Q: What surface of the target does the binder cover?

A: Two helical stretches and their connecting loop, in a sequence from the Bacteroidota phenylalanyl-tRNA synthetase beta subunit. All structures and binding effects here are predictions, not experimental results.

Q: The target sequence is: MGDINTLVNNLRKKTERLVEKHQHIQSENEQLSAKVLALKEELVQKSQQIEALENNLKLLKLAKSVDKESTKDVKLKINEMVREIDKCIAKISQ

The starting minibinder, 83 residues long, is: SKEKVIEEYEEIFELLDYIDRRGLYAIDLGDKKVERLEKSGKATPAELRKAKLNRQQIRNFYAVYLIASGKIIKDFIRELEAA

Predicted starting complex, target first:
């Protein structure tokens, strides 16, 4: 009849190990969730930086092309600059 | 003739004036957008970062426009003097 006390102790120990394992998994899940959130934020920041750099390259190409053009070709490129500034204004106004 | 050179560049200068006026408006708008977001205290870091990037892009555009317009003005003066 000491078997009942042994069974209760064994069950208690097993339960305690399961609780510890659950707490460890919960903690690991929280850490992973925080890392995912940080990585998502970093992706947004890098995407915004890439967009800004692409726009700068486009503007620099337009300015360089003005140097080598007839007045007709200069007019066409200036009209493209008009479109670009209006796009910038639209982006800010959102 | 000098008159023909002036006529040739007339539309170009009208377009440059338009870009200049829109560019200065865009700079003011970009500055005010950043100011509003900073003063509100409710902007997320991502929203404020985006507004500051847009403001910088407008300033870069205006600087490039000034360079291009300067080259166009120099060409106009050269052609006018040669006419």
């Amino acid at each position: 009849m000491g078997d009942i006390n042994t069974l209760v102790n064994n069950l208690r120990k097993k339960t305690e190990r399961l609780v510890e394992k659950h707490q460890h998994i919960q903690s690991e899940n929280e850490q992973l969730s925080a890392k995912v959130l940080a990585l998502k934020e970093e992706l947004v920041q890098k995407s915004q930086q890439i967009e800004a750099l692409e726009n700068n390259l486009k503007l620099l190409k337009l300015a360089k092309s003005v140097d080598k053009e007839s007045t007709k070709d200069v007019k066409l490129k200036i009209n493209e600059m008009v479109r670009e500034i209006d796009k910038c204004i639209a982006k800010i106004s959102q | 003739s000098k008159e023909k050179v002036i006529e040739e560049y007339e539309e170009i200068f009208e377009l440059l004036d338009y870009i200049d006026r829109r560019g200065l408006y865009a700079i003011d708008l970009g500055d005010k957008k950043v100011e509003r977001l900073e003063k509100s205290g409710k902007a997320t870091p991502a929203e404020l970062r985006k507004a500051k990037l847009n403001r910088q892009q407008i300033r870069n555009f205006y600087a490039v426009y000034l360079i291009a317009s300067g080259k166009i003005i120099k060409d106009f003066i050269r052609e006018l003097e040669a006419a």

What does Ile19→Ala do in the binder's first helix?

A: It is predicted to be helpful, and this mutant becomes the current lead. The start has no reliable placement, whereas the mutant docks with Ala19 grazing target Ile78, Val82 and Ile85. Isoleucine's branching close to the backbone may fit poorly here.

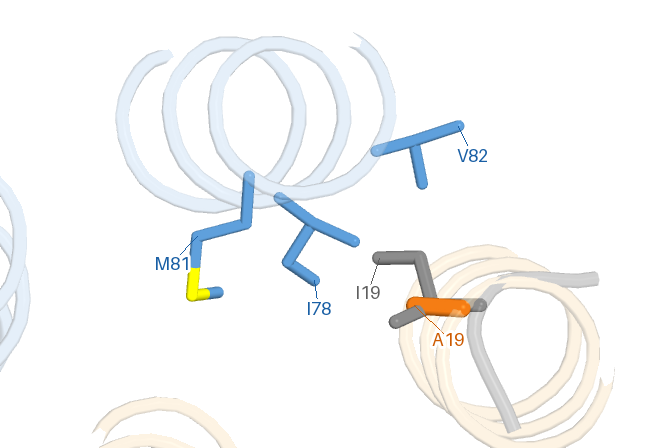
Ile19→Ala near target Ile78, Met81 and Val82, with the old side chain gray, the new one orange and target residues blue. Each close-up shows one of several predicted models, with close polar atoms joined by dashes; the description keeps to bonds found in a majority of the models.

Q: What about Leu15→Ile and Ala26→Val in the first helix, with Asn60→Tyr and Arg78→Gln in the second?

A: Together they are predicted to be neutral, so the current lead stays. Ile15 loosens against target Lys75 and Ile78, while Val26 adds target Ile85 and Cys88. The binder shifts, Tyr60 meets target Leu59 instead of Asn56, and position 78 still lacks a steady partner. Gains and losses may cancel.

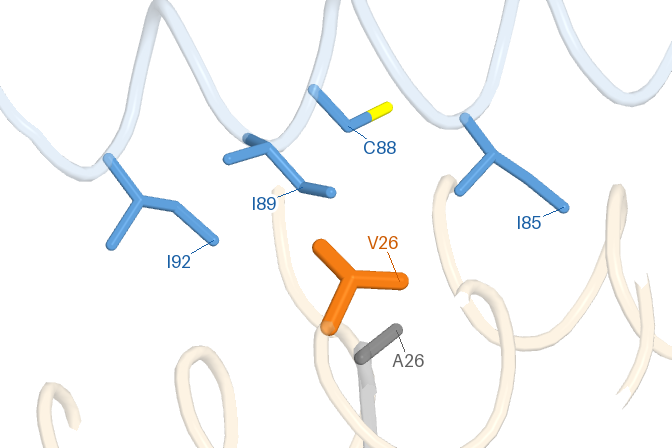
Ala26→Val near target Ile85, Cys88, Ile89 and Ile92.

Q: And Leu16→Tyr, Leu29→Phe, Lys71→Leu and Asp75→Glu?

A: This mutant ranks far lower and has no dependable docked position. The original leucines rest against target Ile78 and Ile92, so aromatic rings may crowd those sites, but no single replacement can be blamed.

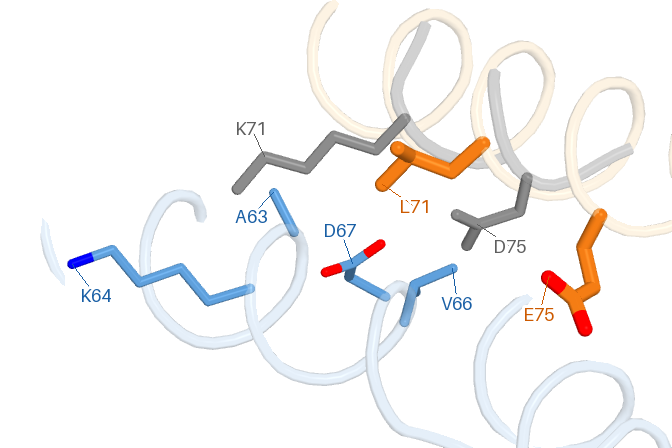
Lys71→Leu and Asp75→Glu near target Ala63, Lys64, Val66 and Asp67.

Q: How does Glu8→Ile fare, early in the first helix?

A: It is computed to be unfavorable. Ile8 sits more firmly on target Thr71 than glutamate does, but binder Asn60 and Ala68 lose target Asn56 and Ala63 as other contacts form. The local contact doesn't explain the decline.

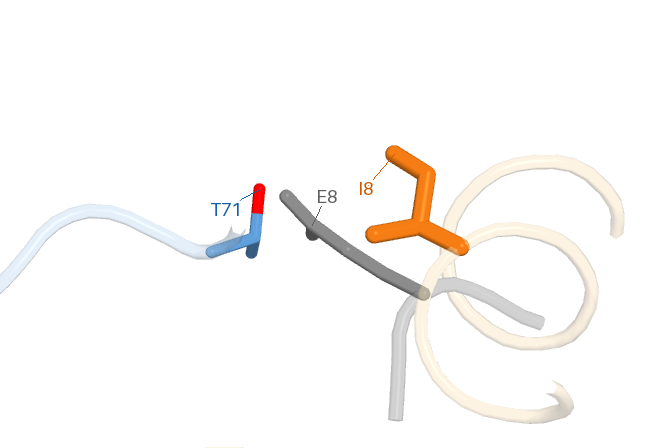
Glu8→Ile beside target Thr71.

Q: What do Val64→Ile and Asp75→Lys do in the second helix?

A: The pair is predicted to be beneficial and is carried forward. Position 64 keeps target Leu59 and Leu60. Lys75 lies against Asp67 in the target's loop, removing a close pairing of negative charges. Relieved repulsion is a plausible cause, though neither replacement is isolated.

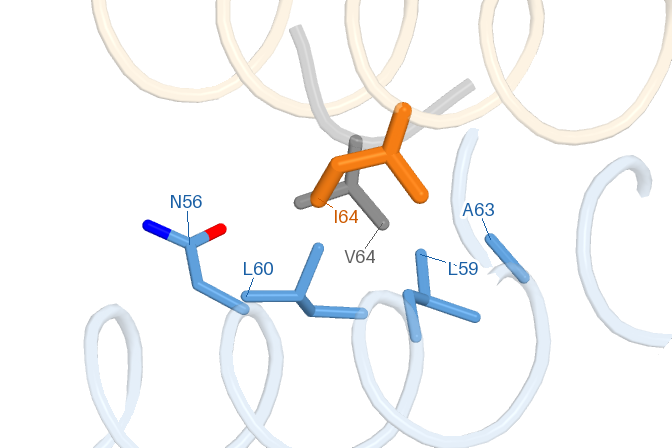
Val64→Ile near target Asn56, Leu59, Leu60 and Ala63.

Q: And Lys71→Arg, near that loop?

A: It is predicted to be harmless, but isn't kept. Both side chains hydrogen-bond to the backbone of target Lys64. Arginine adds a salt bridge to target Asp67 but gives up Val66, perhaps an even trade.

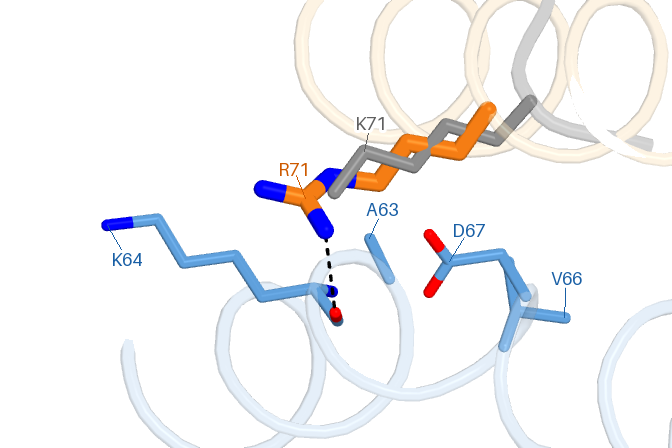
Lys71→Arg near target Lys64, Val66 and Asp67.

Q: What about Leu53→Val with Gln57→Glu?

A: The mutant ranks about level, and the current lead stands. The shorter Val53 only brushes target Gln48 and Gln49, where leucine packs. Glu57 exchanges hydrogen bonds to target Ala52 and Asn56 for one to Asn55 and a salt bridge to Lys91, possibly offsetting the looser packing.

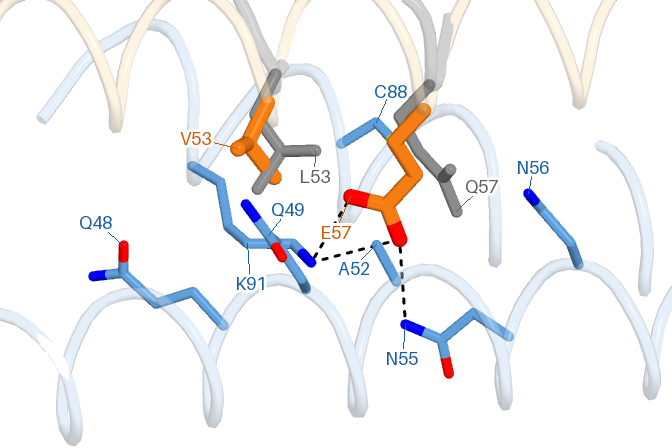
Gln57→Glu and Leu53→Val near target Gln48, Gln49, Asn55 and Lys91.

Q: How do Ala68→Leu and Lys71→Asn fare?

A: They are computed to be favorable, and both join the current lead. Leu68 keeps target Ala63 and reaches Ile78 instead of Met81. Asn71 hydrogen-bonds to the target backbone at Ala63 rather than Lys64. Leucine may fill the space between the target's helices better, though either replacement could be responsible.

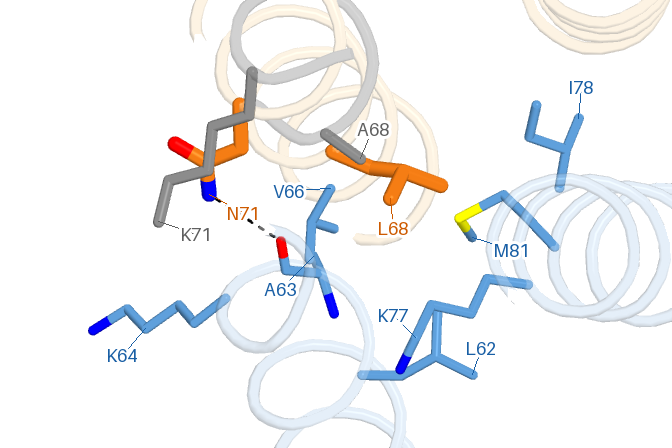
Ala68→Leu and Lys71→Asn near target Ala63, Lys64, Ile78 and Met81.

Q: What does Gly30→His do in the first helix?

A: It is predicted to be neutral and is set aside. Glycine scarcely reaches target Ile92, while histidine leans on it and hydrogen-bonds to the backbone of target Cys88. Binder Lys33 and Phe61 lose contacts, which may offset that.

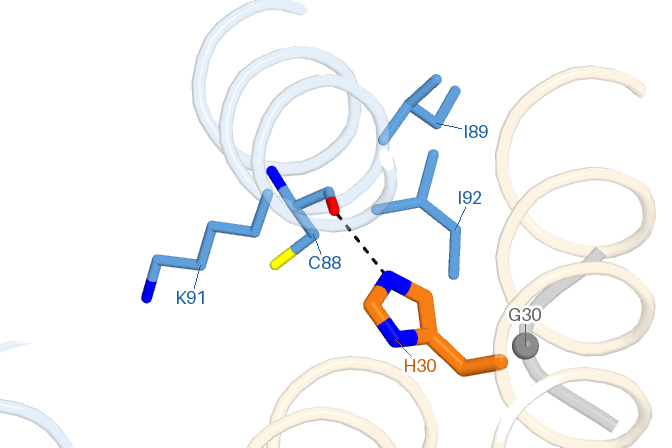
Gly30→His near target Cys88 and Ile92.

Q: And Arg22→Asn, Arg49→Thr, Phe61→Leu and Leu68→Lys?

A: These are predicted to be strongly deleterious. The arginines' salt bridges to target Asp86 and Glu41 vanish, and position 61 loses target Met81 and Cys88. Lys68 brings a positive charge into a hydrophobic patch near target Lys77. Any of these could contribute.

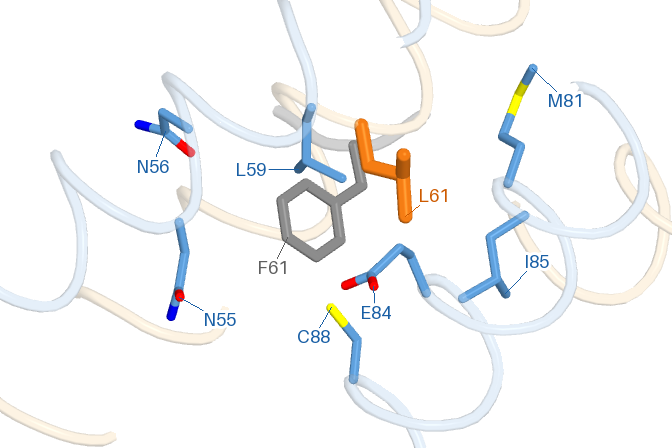
Phe61→Leu near target Leu59, Met81, Ile85 and Cys88.

Q: What about Arg22→Tyr, Lys33→Met, Leu68→Tyr and Asn71→Val?

A: The combination ranks far lower than the current lead. Tyr22 swaps the salt bridge to target Asp86 for a hydrogen bond and packing, while Met33 and Val71 lose hydrogen bonds to the target backbone. Tyr68 leaves target Ala63 and Ile78 for neighbors including Val66 and Met81. The new packing apparently cannot repay the losses.

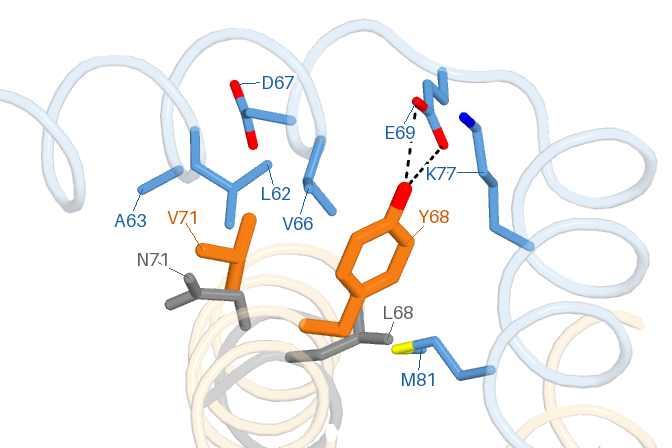
Leu68→Tyr and Asn71→Val near target Ala63, Val66, Glu69 and Met81.

Q: And Gly30→Ala?

A: It is predicted to be harmless, leaving the current lead unchanged. The added methyl turns a glancing contact with target Ile92 into packing, seemingly too little to matter alone.

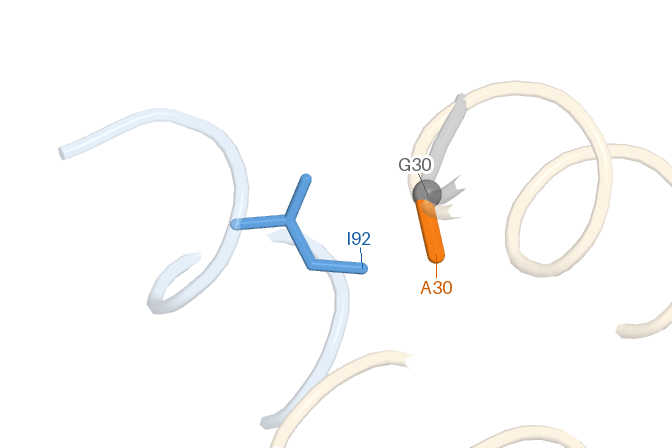
Gly30→Ala beside target Ile92.

Q: How does Arg22→Asn fare with Ala26→Tyr?

A: The pair is predicted to be harmful. Asn22 has no lasting target contact, so the salt bridge to target Asp86 goes. Tyr26 keeps target Ile89 and hydrogen-bonds to Asp86, but binder Tyr18, Tyr25 and Tyr65 lose packing. Lost charge pairing or added bulk could explain it.

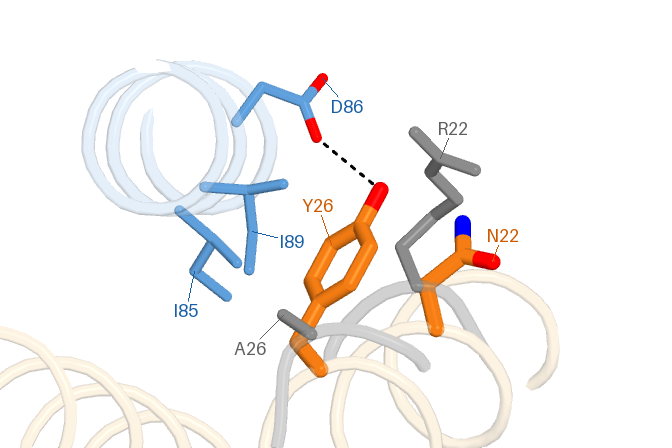
Ala26→Tyr and Arg22→Asn near target Ile85, Asp86 and Ile89.

Q: What about Lys33→Ile and Ile72→Leu?

A: This mutant ranks lower. Ile33 still touches target Ile92 but lacks lysine's amino group, which bonds to the target backbone at Ile92 and Gln94. Binder positions 72 and 68 both lose target Ile78, so polar and hydrophobic losses may each count.

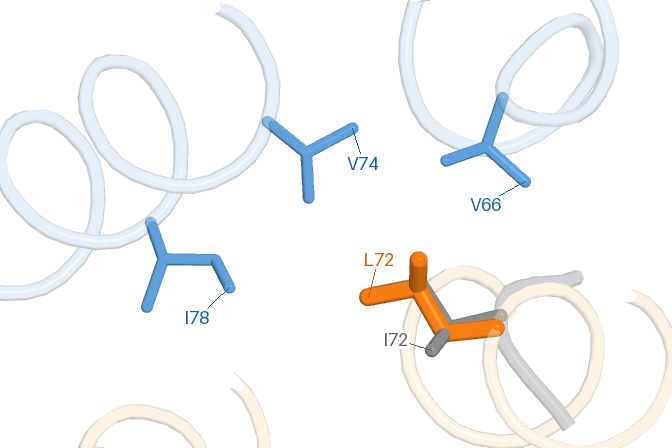
Ile72→Leu near target Val66, Val74 and Ile78.

Q: And Ile12→Met with Asn71→Phe?

A: They are computed to be unfavorable. Met12 adds target Ile78 to isoleucine's contacts. Phe71 lies against target Ala63, Lys64 and Val66 but cannot make asparagine's hydrogen bond to the Ala63 backbone, which may be worth more than the extra packing.

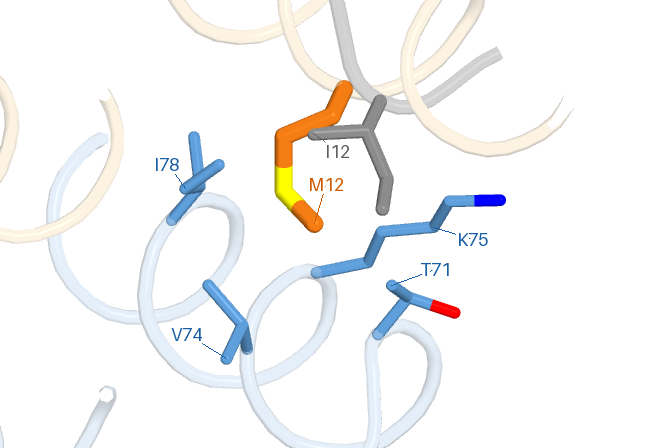
Ile12→Met near target Thr71, Val74, Lys75 and Ile78.

Q: What do Lys50→Tyr and Ile64→Val do?

A: Their combined effect is predicted to be neutral, and neither is kept. Position 50 goes from skimming target Gln94 to resting on Gln48. Val64 retains target Leu59 and Leu60, trading Asn56 for Met81, which suggests that this patch accepts either branched side chain.

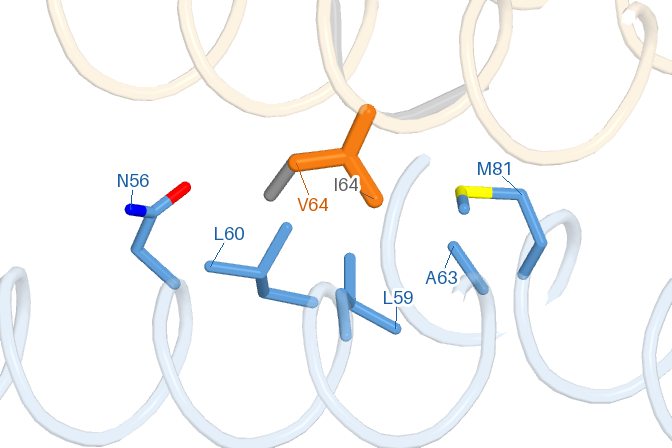
Ile64→Val near target Asn56, Leu59, Leu60 and Met81.

Q: And Ile12→Gln with Asn54→Gln?

A: They rank about even with the current lead, which stays. Gln12 preserves packing against target Thr71, Val74 and Lys75. The longer Gln54 turns faint contacts into a backbone hydrogen bond with target Lys91 and packing on Ile92. Losses at binder Tyr9 and Lys75 may balance this.

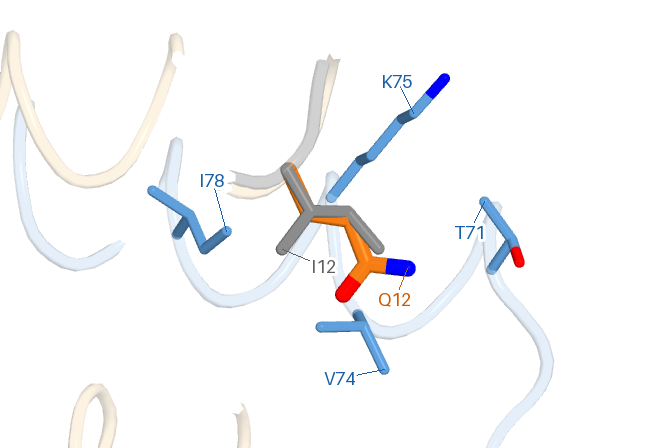
Ile12→Gln near target Thr71, Val74 and Lys75.

Q: What about Gly30→Ala, Gln57→Glu, Phe61→Met and Tyr65→Val?

A: This mutant ranks higher and becomes the current lead. Ala30 settles against target Ile92, and Glu57 gains a salt bridge to target Lys91. Met61 keeps phenylalanine's partners except target Met81, which Val65 touches as tyrosine does. Ala30 alone and Glu57 in another pairing are predicted to be neutral, so the gain may come from the slimmer side chains at 61 and 65, or from the combination.

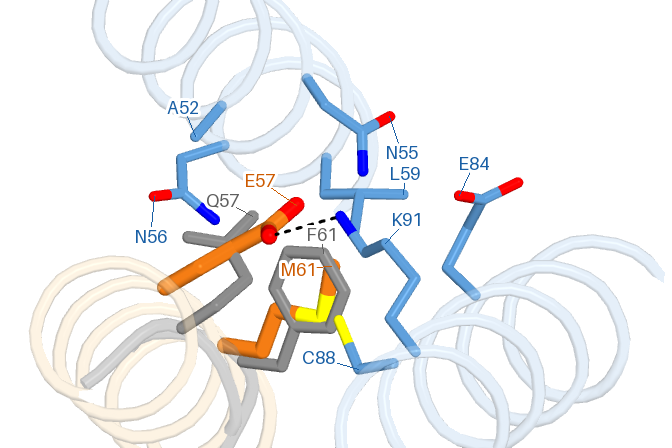
Phe61→Met and Gln57→Glu near target Asn56, Leu59, Cys88 and Lys91.

Q: And Ala19→Leu with Arg49→Gln?

A: The pair is predicted to be neutral and isn't adopted. Leu19 nestles against target Ile78, Met81 and Val82, where alanine makes little contact, so size alone seems not to be isoleucine's problem. Gln49 loses the salt bridge to target Glu41, possibly canceling a packing gain.

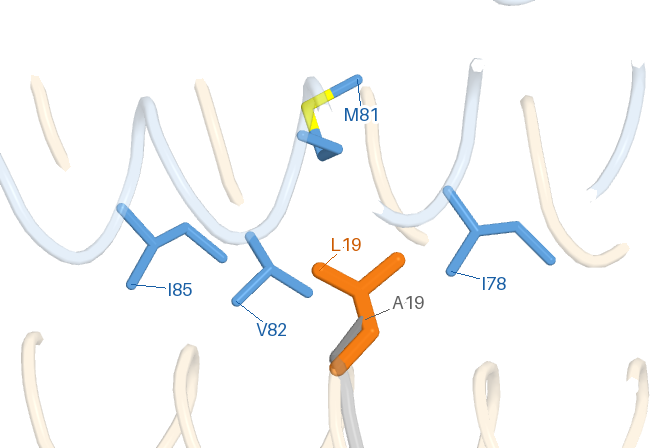
Ala19→Leu near target Ile78, Met81, Val82 and Ile85.

Q: Which design is best overall?

A: The one carrying Ile19→Ala, Gly30→Ala, Gln57→Glu, Phe61→Met, Val64→Ile, Tyr65→Val, Ala68→Leu, Lys71→Asn and Asp75→Lys. It ranks far higher than the start, with a confidently predicted interface.

Its sequence is: SKEKVIEEYEEIFELLDYADRRGLYAIDLADKKVERLEKSGKATPAELRKAKLNRQEIRNMYAIVLILSGNIIKKFIRELEAA

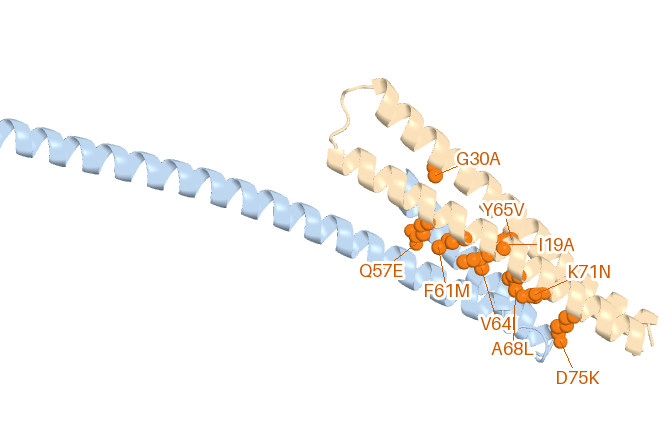
The final complex, with the target pale blue, the binder pale orange and side chains that differ from the start as orange spheres.

Q: What does this target want from a binder?

A: The predictions favor a largely aliphatic core. On the binder's first helix, Leu15 and Leu16 cover target Ile78, Ala26 meets Ile89, and Leu29 and Ala30 meet Ile92. On the second, binder Met61, Ile64 and Leu68 span the target's helices, from Leu59, Leu60 and Ala63 across to Ile78, Met81 and Ile85, supported by binder Val65 and Ile72.

Around that core, they favor complementary charges: binder Arg22 with target Asp86, binder Glu57 with target Lys91, and binder Lys75 near target Asp67. Binder positions 33 and 71 appear to suit side chains that donate hydrogen bonds to the target backbone.

In the binder, they disfavor isoleucine at 8 or 19. Less certainly, since these replacements come in groups, they disfavor losing Arg22, an acid at 75, lysine or tyrosine at 68, hydrophobic residues at 33 or 71, and aromatic rings at 16, 26 or 29.